# Mutating a nanobody against the BRCT domain of mouse BARD1

The starting design was a 112-residue nanobody (VHH) modeled against the BRCT domain of mouse BRCA1-associated RING domain protein 1 (BARD1). All structures were computed, and every statement about binding is a prediction from the modeled interface, not a measurement.

Target sequence: LLPKLFDGCYFFLGGNFKHHPRDDLLKLIAAAGGKVLSRKPKPDSDVTQTINTVAYHAKPESDQRFCTQYIVYEDLFNCHPERVRQGKVWMAPSTWLISCIMAFELLPLDS

Starting nanobody: EVQLVESGGGLVQAGGSLRLSCVASGINIRESMLAWYRQPPGNERDWVATIAPYVTLYADSVKGRFTVSRDNAKNTLYLQMNSLEPEDTATYYCWDFLKLIWGQGTLVTVSS

Modelled complex:
């Protein structure tokens, strides 16, 4: 049996969620094998640096293999983050999370 | 254009069963993440169940009584509701997570 989709991955739900209720997203993350962080991960923090998991379902050549922490936001008003990744931490829209679950695949995050 | 149309609501006695349908057009239900929500009279919409290709989730209040399923050939999402209670009285809505659209709703009334 394969590990669950988000094995090795950590998530924090940041900001306002109007269309994707936070409770639904949290349940989906848990069901897909992800871990939920209680505080927003900061790229330079000791806590962020001590998480050294491998994302099982990430492609071997992808930065997502070893950079396994995600700040999930809902893209309201088509606002995009200035950076998609800093260190081990990704900024990802909730639609990416949903699409990953639908495809059973850690989809690439490109800016 | 994406459209979701619910049906199957009605009046049913407590302890009874009812199956709701949500017919989709403009999307492939096999590849979709869909949910059932309900809005009791005078209250906010509450989540009931979510189905995606490999994940099915239920609210605690309906676990063991409700089953969500889909028929890919008919492009239809179902909600089988068993052991109905008066507290299940609500308008039931189908919702698409990616398209962010709602159906029009179907009313379920559970009488004592």
């Amino acid at each position: 049996l394969l590990p669950k989709l988000f094995d090795g991955c950590y998530f924090f739900l940041g900001g306002n969620f109007k269309h994707h209720p936070r409770d639904d997203l949290l349940k989906l993350i848990a069901a897909a094998g992800g871990k939920v962080l209680s505080r927003k991960p900061k790229p330079d923090s000791d806590v962020t640096q001590t998480i050294n998991t491998v994302a099982y379902h990430a492609k071997p050549e992808s930065d997502q293999r070893f950079c396994t922490q995600y700040i999930v936001y809902e893209d309201l008003f088509n606002c995009h983050p200035e950076r998609v990744r800093q260190g081990k931490v990704w900024m990802a829209p909730s639609t990416w999370l949903i699409s990953c679950i639908m495809a059973f695949e850690l989809l690439p995050l490109d800016s | 254009e994406v459209q979701l149309v619910e049906s199957g609501g009605g009046l049913v006695q407590a302890g009874g069963s009812l199956r709701l349908s949500c017919v989709a057009s403009g999307i492939n239900i096999r590849e979709s993440m869909l949910a059932w929500y309900r809005q009791p009279p005078g209250n906010e919409r509450d989540w009931v169940a979510t189905i995606a290709p490999y994940v099915t989730l239920y609210a605690d209040s309906v676990k063991g009584r409700f089953t969500v399923s889909r028929d890919n050939a008919k492009n239809t999402l179902y909600l089988q509701m068993n052991s109905l209670e008066p507290e299940d009285t609500a308008t039931y809505y189908c919702w698409d997570f990616l398209k962010l659209i709602w159906g029009q709703g179907t009313l379920v009334t559970v009488s004592s």

Residues are numbered sequentially along each chain, not by an antibody scheme.

The nanobody sat across a helical surface and its flanking loops. Met33 of CDR1 lay against the target's Leu28, Ile98, Ile101 and Met102. In CDR2, Pro53 and Tyr54 covered the region from Ile101 to Phe104, while Leu57 met Lys27 and Leu28. In CDR3, Phe97, Leu98 and Leu100 reached from the target's His19 and His20 across to Met102. Framework residue Tyr37 hydrogen-bonded to the target's Asp24.

Each step mutated the baseline, meaning the best design so far, and was compared with it.

## 1. Phe97Arg

Phe97Arg, in CDR3, was predicted to weaken binding. The phenylalanine had rested against the target's His20, Asp24 and Ile98, with a backbone hydrogen bond to His20. Arginine might in principle have paired with Asp24, but the model could not place this variant reliably.

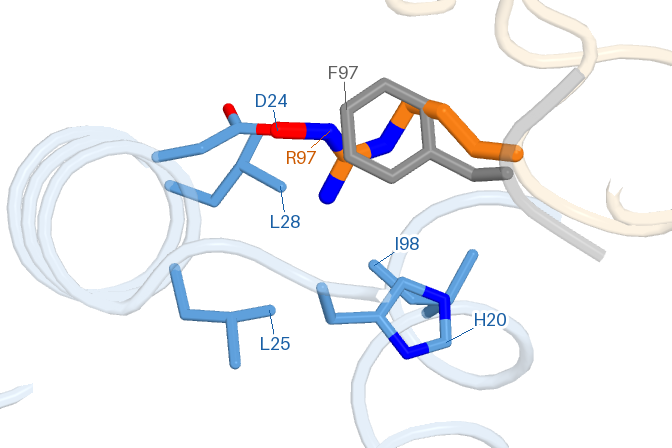
Phe97Arg beside target His20, Asp24 and Ile98, with the old side chain gray, the new one orange and target residues blue. The close-ups each come from a single predicted structure, whose polar contacts are dashed; a bond that most other predictions lack is treated as absent in the text.

## 2. Tyr54Asp

Predicted affinity decreased with Tyr54Asp in CDR2. The tyrosine had lain against the target's Leu5, Ile101 and Phe104, and a short, charged side chain is probably a poor match for these nonpolar neighbors. No dependable pose emerged to confirm this.

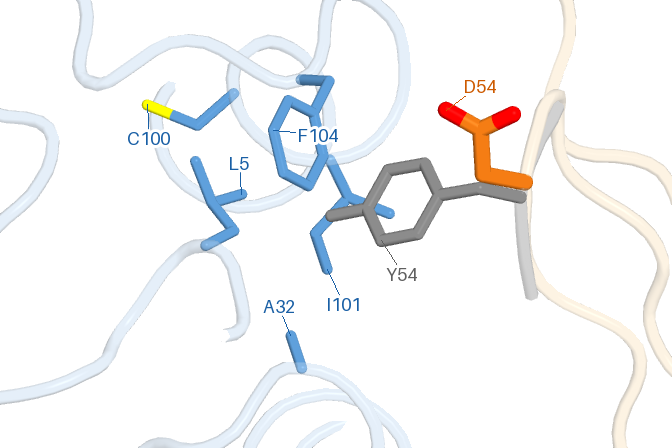
Tyr54Asp laid onto the earlier design's pose, with target Leu5, Ile101 and Phe104.

## 3. Phe97Ala

The Phe97Ala variant was less likely to bind, by the model. Its placement was uncertain, but a lone methyl group presumably could not fill the space the ring had occupied among the target's His20, Asp24 and Ile98.

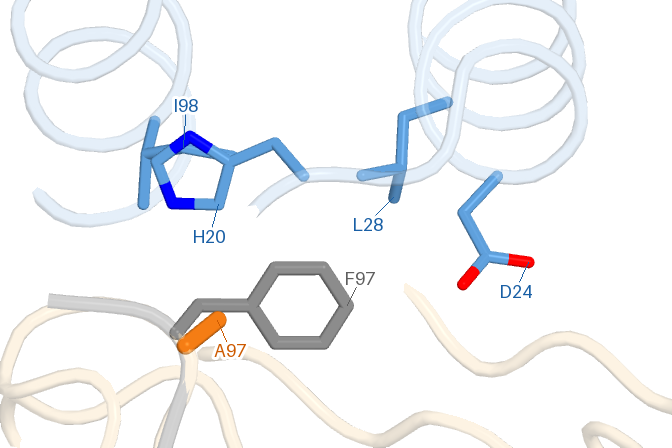
Phe97Ala laid onto the earlier design's pose, with target His20, Asp24, Leu28 and Ile98.

## 4. Phe97Gln

Phe97Gln was predicted to bind more weakly. Glutamine offers more reach than alanine but no broad aromatic face, which may be what this site needs. Again the pose was too uncertain to assign contacts.

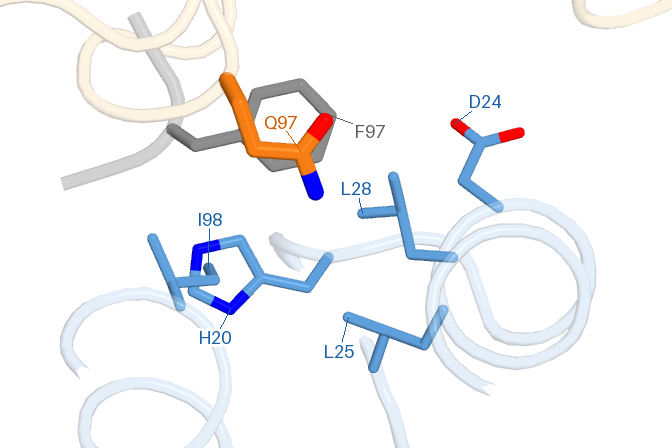
Phe97Gln with target His20, Asp24, Leu25, Leu28 and Ile98.

## 5. Leu57Met

Leu57Met, in CDR2, lowered predicted affinity. Leucine had packed against the target's Lys27 and Leu28. Methionine is also nonpolar, so leucine's branched shape may have mattered, although the variant gave no trustworthy pose to examine.

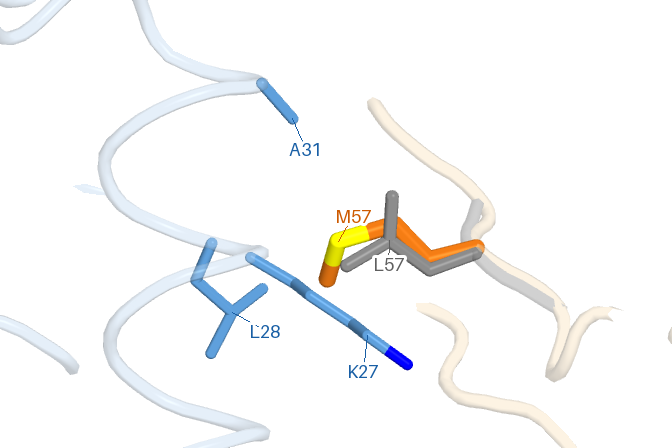
Leu57Met laid onto the earlier design's pose, with target Lys27, Leu28 and Ala31.

## 6. Leu57Asp

Leu57Asp was predicted to weaken binding, and its placement was unresolved. Any attraction to the target's Lys27 apparently did not make up for losing leucine's nonpolar fit against Leu28. The starting design remained the baseline.

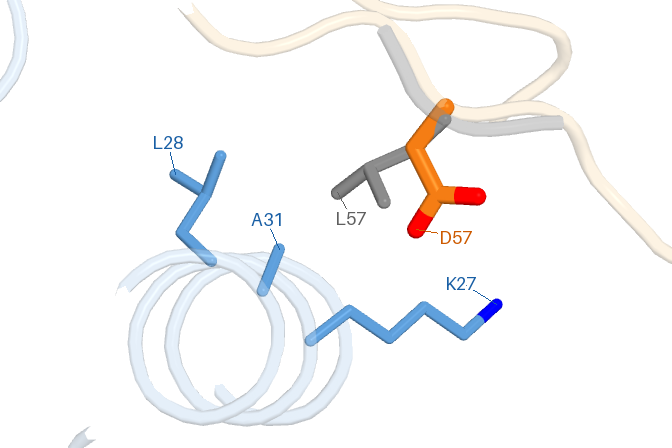
Leu57Asp with target Lys27, Leu28 and Ala31.

## 7. Phe97Trp

Phe97Trp was predicted to strengthen binding. Tryptophan kept the backbone hydrogen bond to the target's His20 and the packing against His20, Asp24 and Ile98, and it also reached Leu25 and Leu28. The larger ring system probably filled this hydrophobic site more completely. This variant became the baseline.

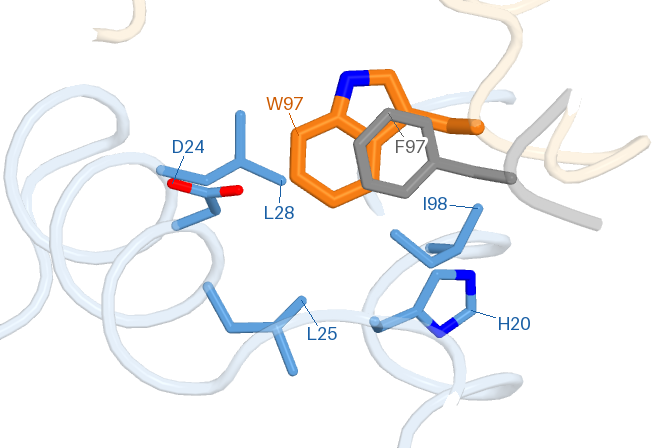
Phe97Trp with target His20, Asp24, Leu25, Leu28 and Ile98.

## 8. Pro53Tyr

Predicted affinity fell sharply with Pro53Tyr in CDR2. Proline had sat against the target's Met102, which tyrosine only grazed, and a new contact between binder Leu98 and target Ile98 did not compensate. Proline may both suit the space and hold the loop in shape.

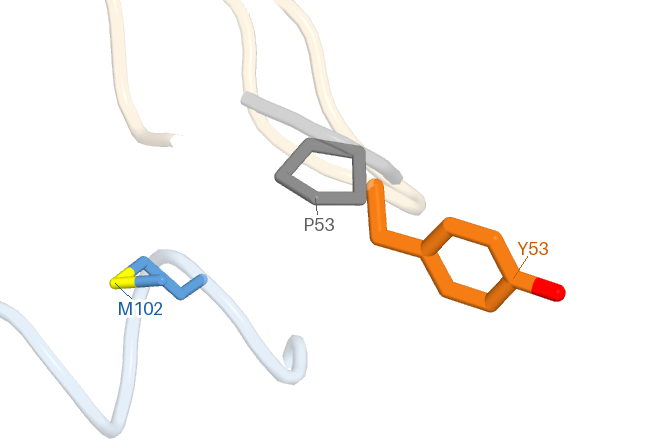
Pro53Tyr with target Met102.

## 9. Ala52Thr

Ala52Thr, in CDR2, was predicted to bind more weakly. Threonine kept alanine's contact with the target's Ile101 and added Met102, while binder Trp47 gained Leu28. However, binder Met33 lost Leu28 and Tyr54 lost Phe104, suggesting that the extra bulk disturbed neighboring packing.

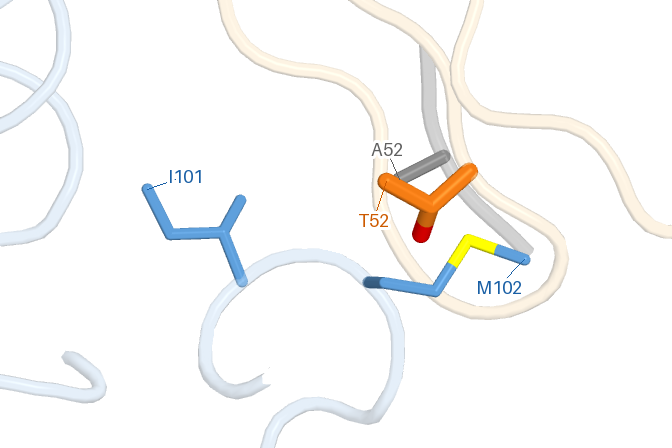
Ala52Thr with target Ile101 and Met102.

## 10. Trp97Ser

With Trp97Ser, the nanobody was far less likely to bind, by the model. Serine only brushed the target's His20 and Asp24, giving up the backbone hydrogen bond and the packing on Leu25, Leu28 and Ile98. Binder Trp95 picked up Pro21, but Trp47 and Leu57 lost Ala31 and Ala32, respectively. The large ring had probably steadied the wider interface.

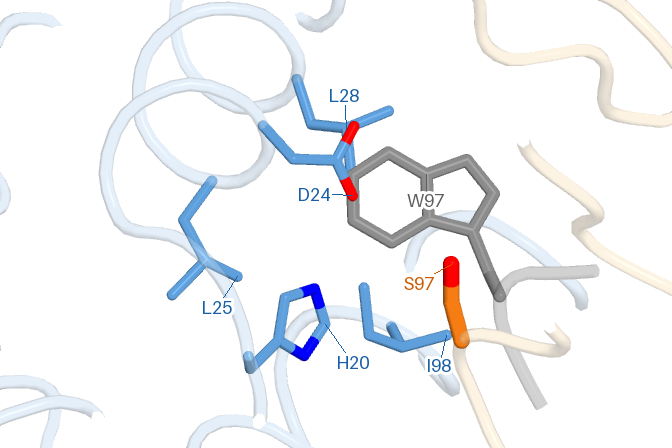
Trp97Ser with target His20, Asp24, Leu25, Leu28 and Ile98.

## 11. Pro53Lys

Pro53Lys decreased predicted affinity. Lysine made only glancing contact with the target's Met102, and binder Trp97 lost Asp24, although Leu98 gained Ile98. Like tyrosine, this flexible, charged residue did not appear to reproduce proline's compact fit.

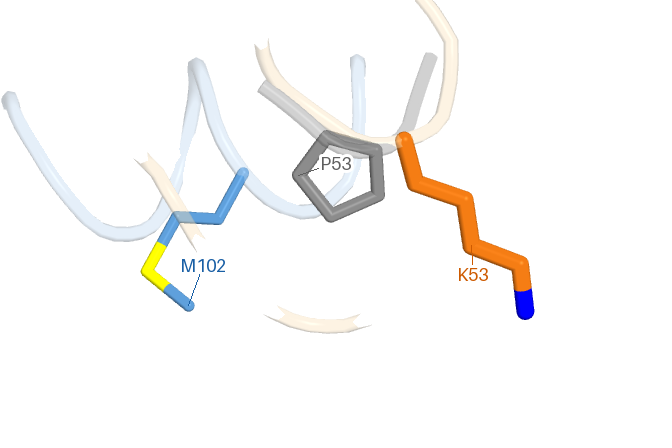
Pro53Lys with target Met102.

## 12. Tyr54Trp

Tyr54Trp was predicted to weaken binding. In this baseline, tyrosine lay against the target's Ala103 and Phe104. Tryptophan kept Phe104 and traded Ala103 for Ile101, hydrogen-bonding to the latter's backbone. Elsewhere, binder Leu98 gained Ile98 and Thr50 lost Leu28. These mixed changes did not clearly explain the result.

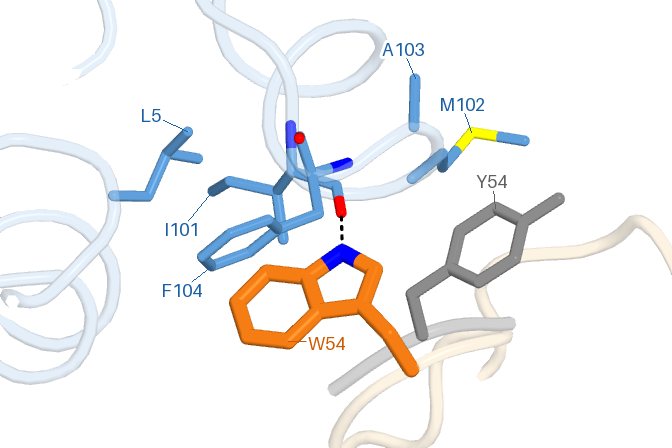
Tyr54Trp with target Ile101, Ala103 and Phe104.

## 13. Glu31Asn

The Glu31Asn variant, altered in CDR1, was predicted to bind more tightly. Both side chains had only marginal contact with the target's Met102, so the contacts offered no explanation. Removing a negative charge or altering the loop's conformation may have contributed. Asn31 joined Trp97 in the baseline.

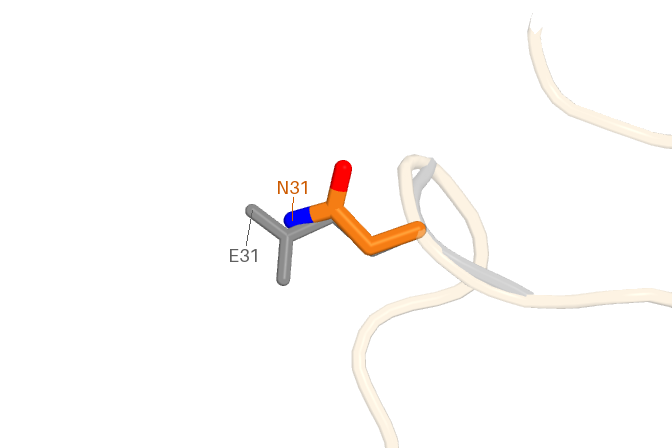
Glu31Asn, with no target residue close enough to be drawn.

## 14. Leu100Asn

Leu100Asn, in CDR3, was predicted to weaken binding substantially. Leucine had packed against the target's His19 and His20, whereas asparagine scarcely reached His19. Binder Trp95 gained His20, and Trp97 exchanged Asp24 for Ile98. The histidine rings seemed to favor a nonpolar partner over a small amide.

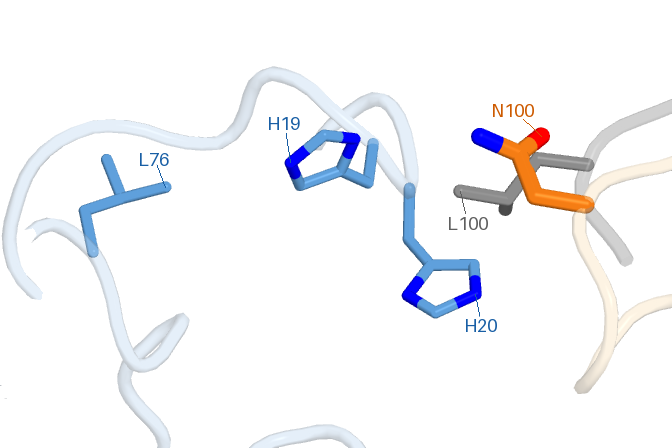
Leu100Asn with target His19, His20 and Leu76.

## 15. Tyr54Arg

Tyr54Arg left predicted affinity about the same. Arginine retained the contact with the target's Phe104 but not Ala103. Its long chain and flat guanidinium group can lie against an aromatic ring, which may explain why it was tolerated when aspartate was not. The baseline kept Tyr54.

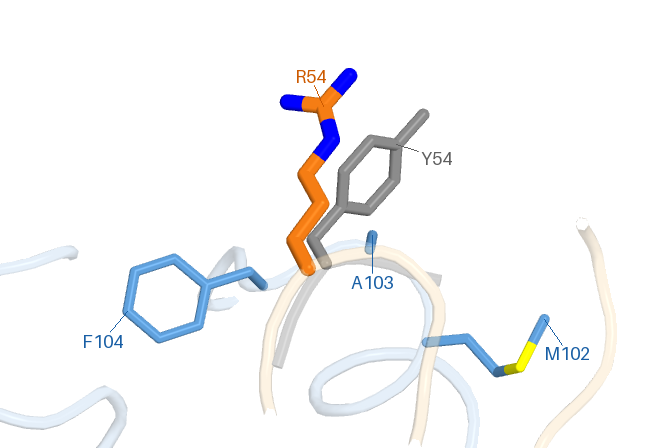
Tyr54Arg with target Met102, Ala103 and Phe104.

## 16. Pro53Arg

Pro53Arg was predicted to bind much more weakly. As with tyrosine and lysine, proline's packing on the target's Met102 dwindled to a faint touch. The shared pattern pointed to proline's size or rigidity, though these variants could not separate the two.

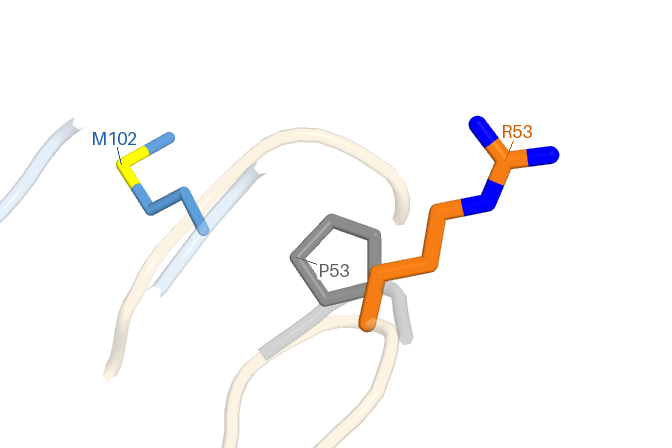
Pro53Arg with target Met102.

## 17. Val55Gln

Predicted affinity increased with Val55Gln in CDR2. Valine had packed only against the target's Phe104. Glutamine kept that contact, added packing on Ile101 and hydrogen-bonded to the Ile101 backbone. Its length probably let the amide reach a polar partner within an otherwise nonpolar patch. Gln55 was carried into the baseline.

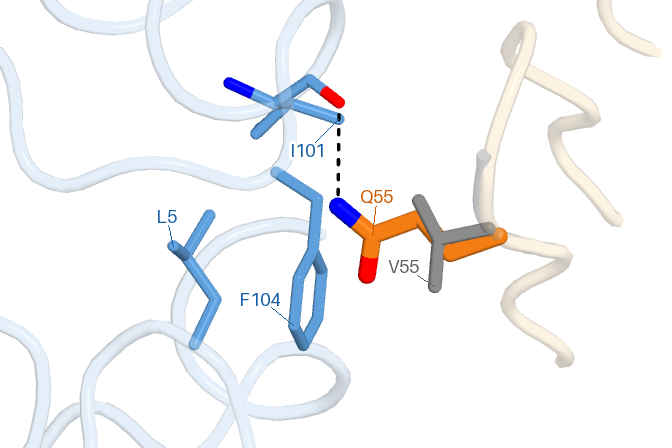
Val55Gln with target Leu5, Ile101 and Phe104.

## 18. Gln55Gly

Gln55Gly made binding far less likely, by the model, and yielded no reliable pose. Glycine removed the side chain that had engaged the target's Ile101 and Phe104, and it may also have loosened CDR2. The baseline kept Gln55.

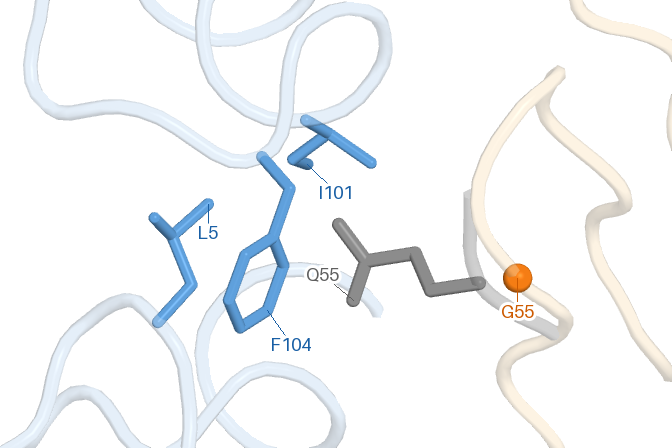
Gln55Gly with target Leu5, Ile101 and Phe104.

## Final design

The best design was Glu31Asn/Val55Gln/Phe97Trp, reached in step 17. It was predicted to bind far more tightly than the starting nanobody, although confidence in its modeled interface was only moderate.

Final nanobody: EVQLVESGGGLVQAGGSLRLSCVASGINIRNSMLAWYRQPPGNERDWVATIAPYQTLYADSVKGRFTVSRDNAKNTLYLQMNSLEPEDTATYYCWDWLKLIWGQGTLVTVSS

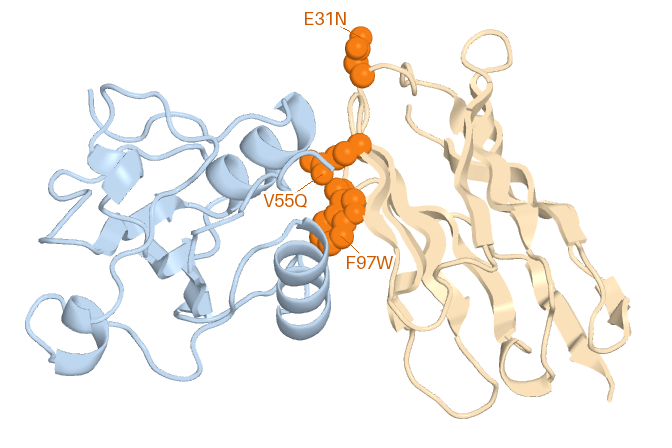
The final complex, with the target pale blue, the binder pale orange and side chains that differ from the start as orange spheres.

## What the predictions favor

The predictions favor close, largely nonpolar packing from the target's His19–Ala32 stretch across to Ile98–Phe104. In CDR3, this means a large aromatic residue at position 97, with tryptophan reaching Leu25 and Leu28, and leucine at 100 against the two histidines. Small, polar or charged replacements at 97, and asparagine at 100, are best avoided.

In CDR2, the model prefers compact Ala52 and Pro53 against the target's Ile101 and Met102, and branched Leu57 beside Leu28. Larger residues at 52 or 53, and methionine or aspartate at 57, fared worse. Position 54 accepts tyrosine or arginine, while aspartate and tryptophan are disfavored. Position 55 favors glutamine, which both packs and hydrogen-bonds to the target's backbone, over valine or glycine. In CDR1, asparagine is preferred to glutamate at 31, for unclear reasons.

The final model also relied on the binder's Met33, Trp47, Thr50 and Leu98 for packing, Tyr37 for a hydrogen bond to Asp24, and Asp46 for a salt bridge to Lys27. Binder Lys63 lay near the like-charged Lys4 of the target. None of these positions was mutated, so their preferences remain untested.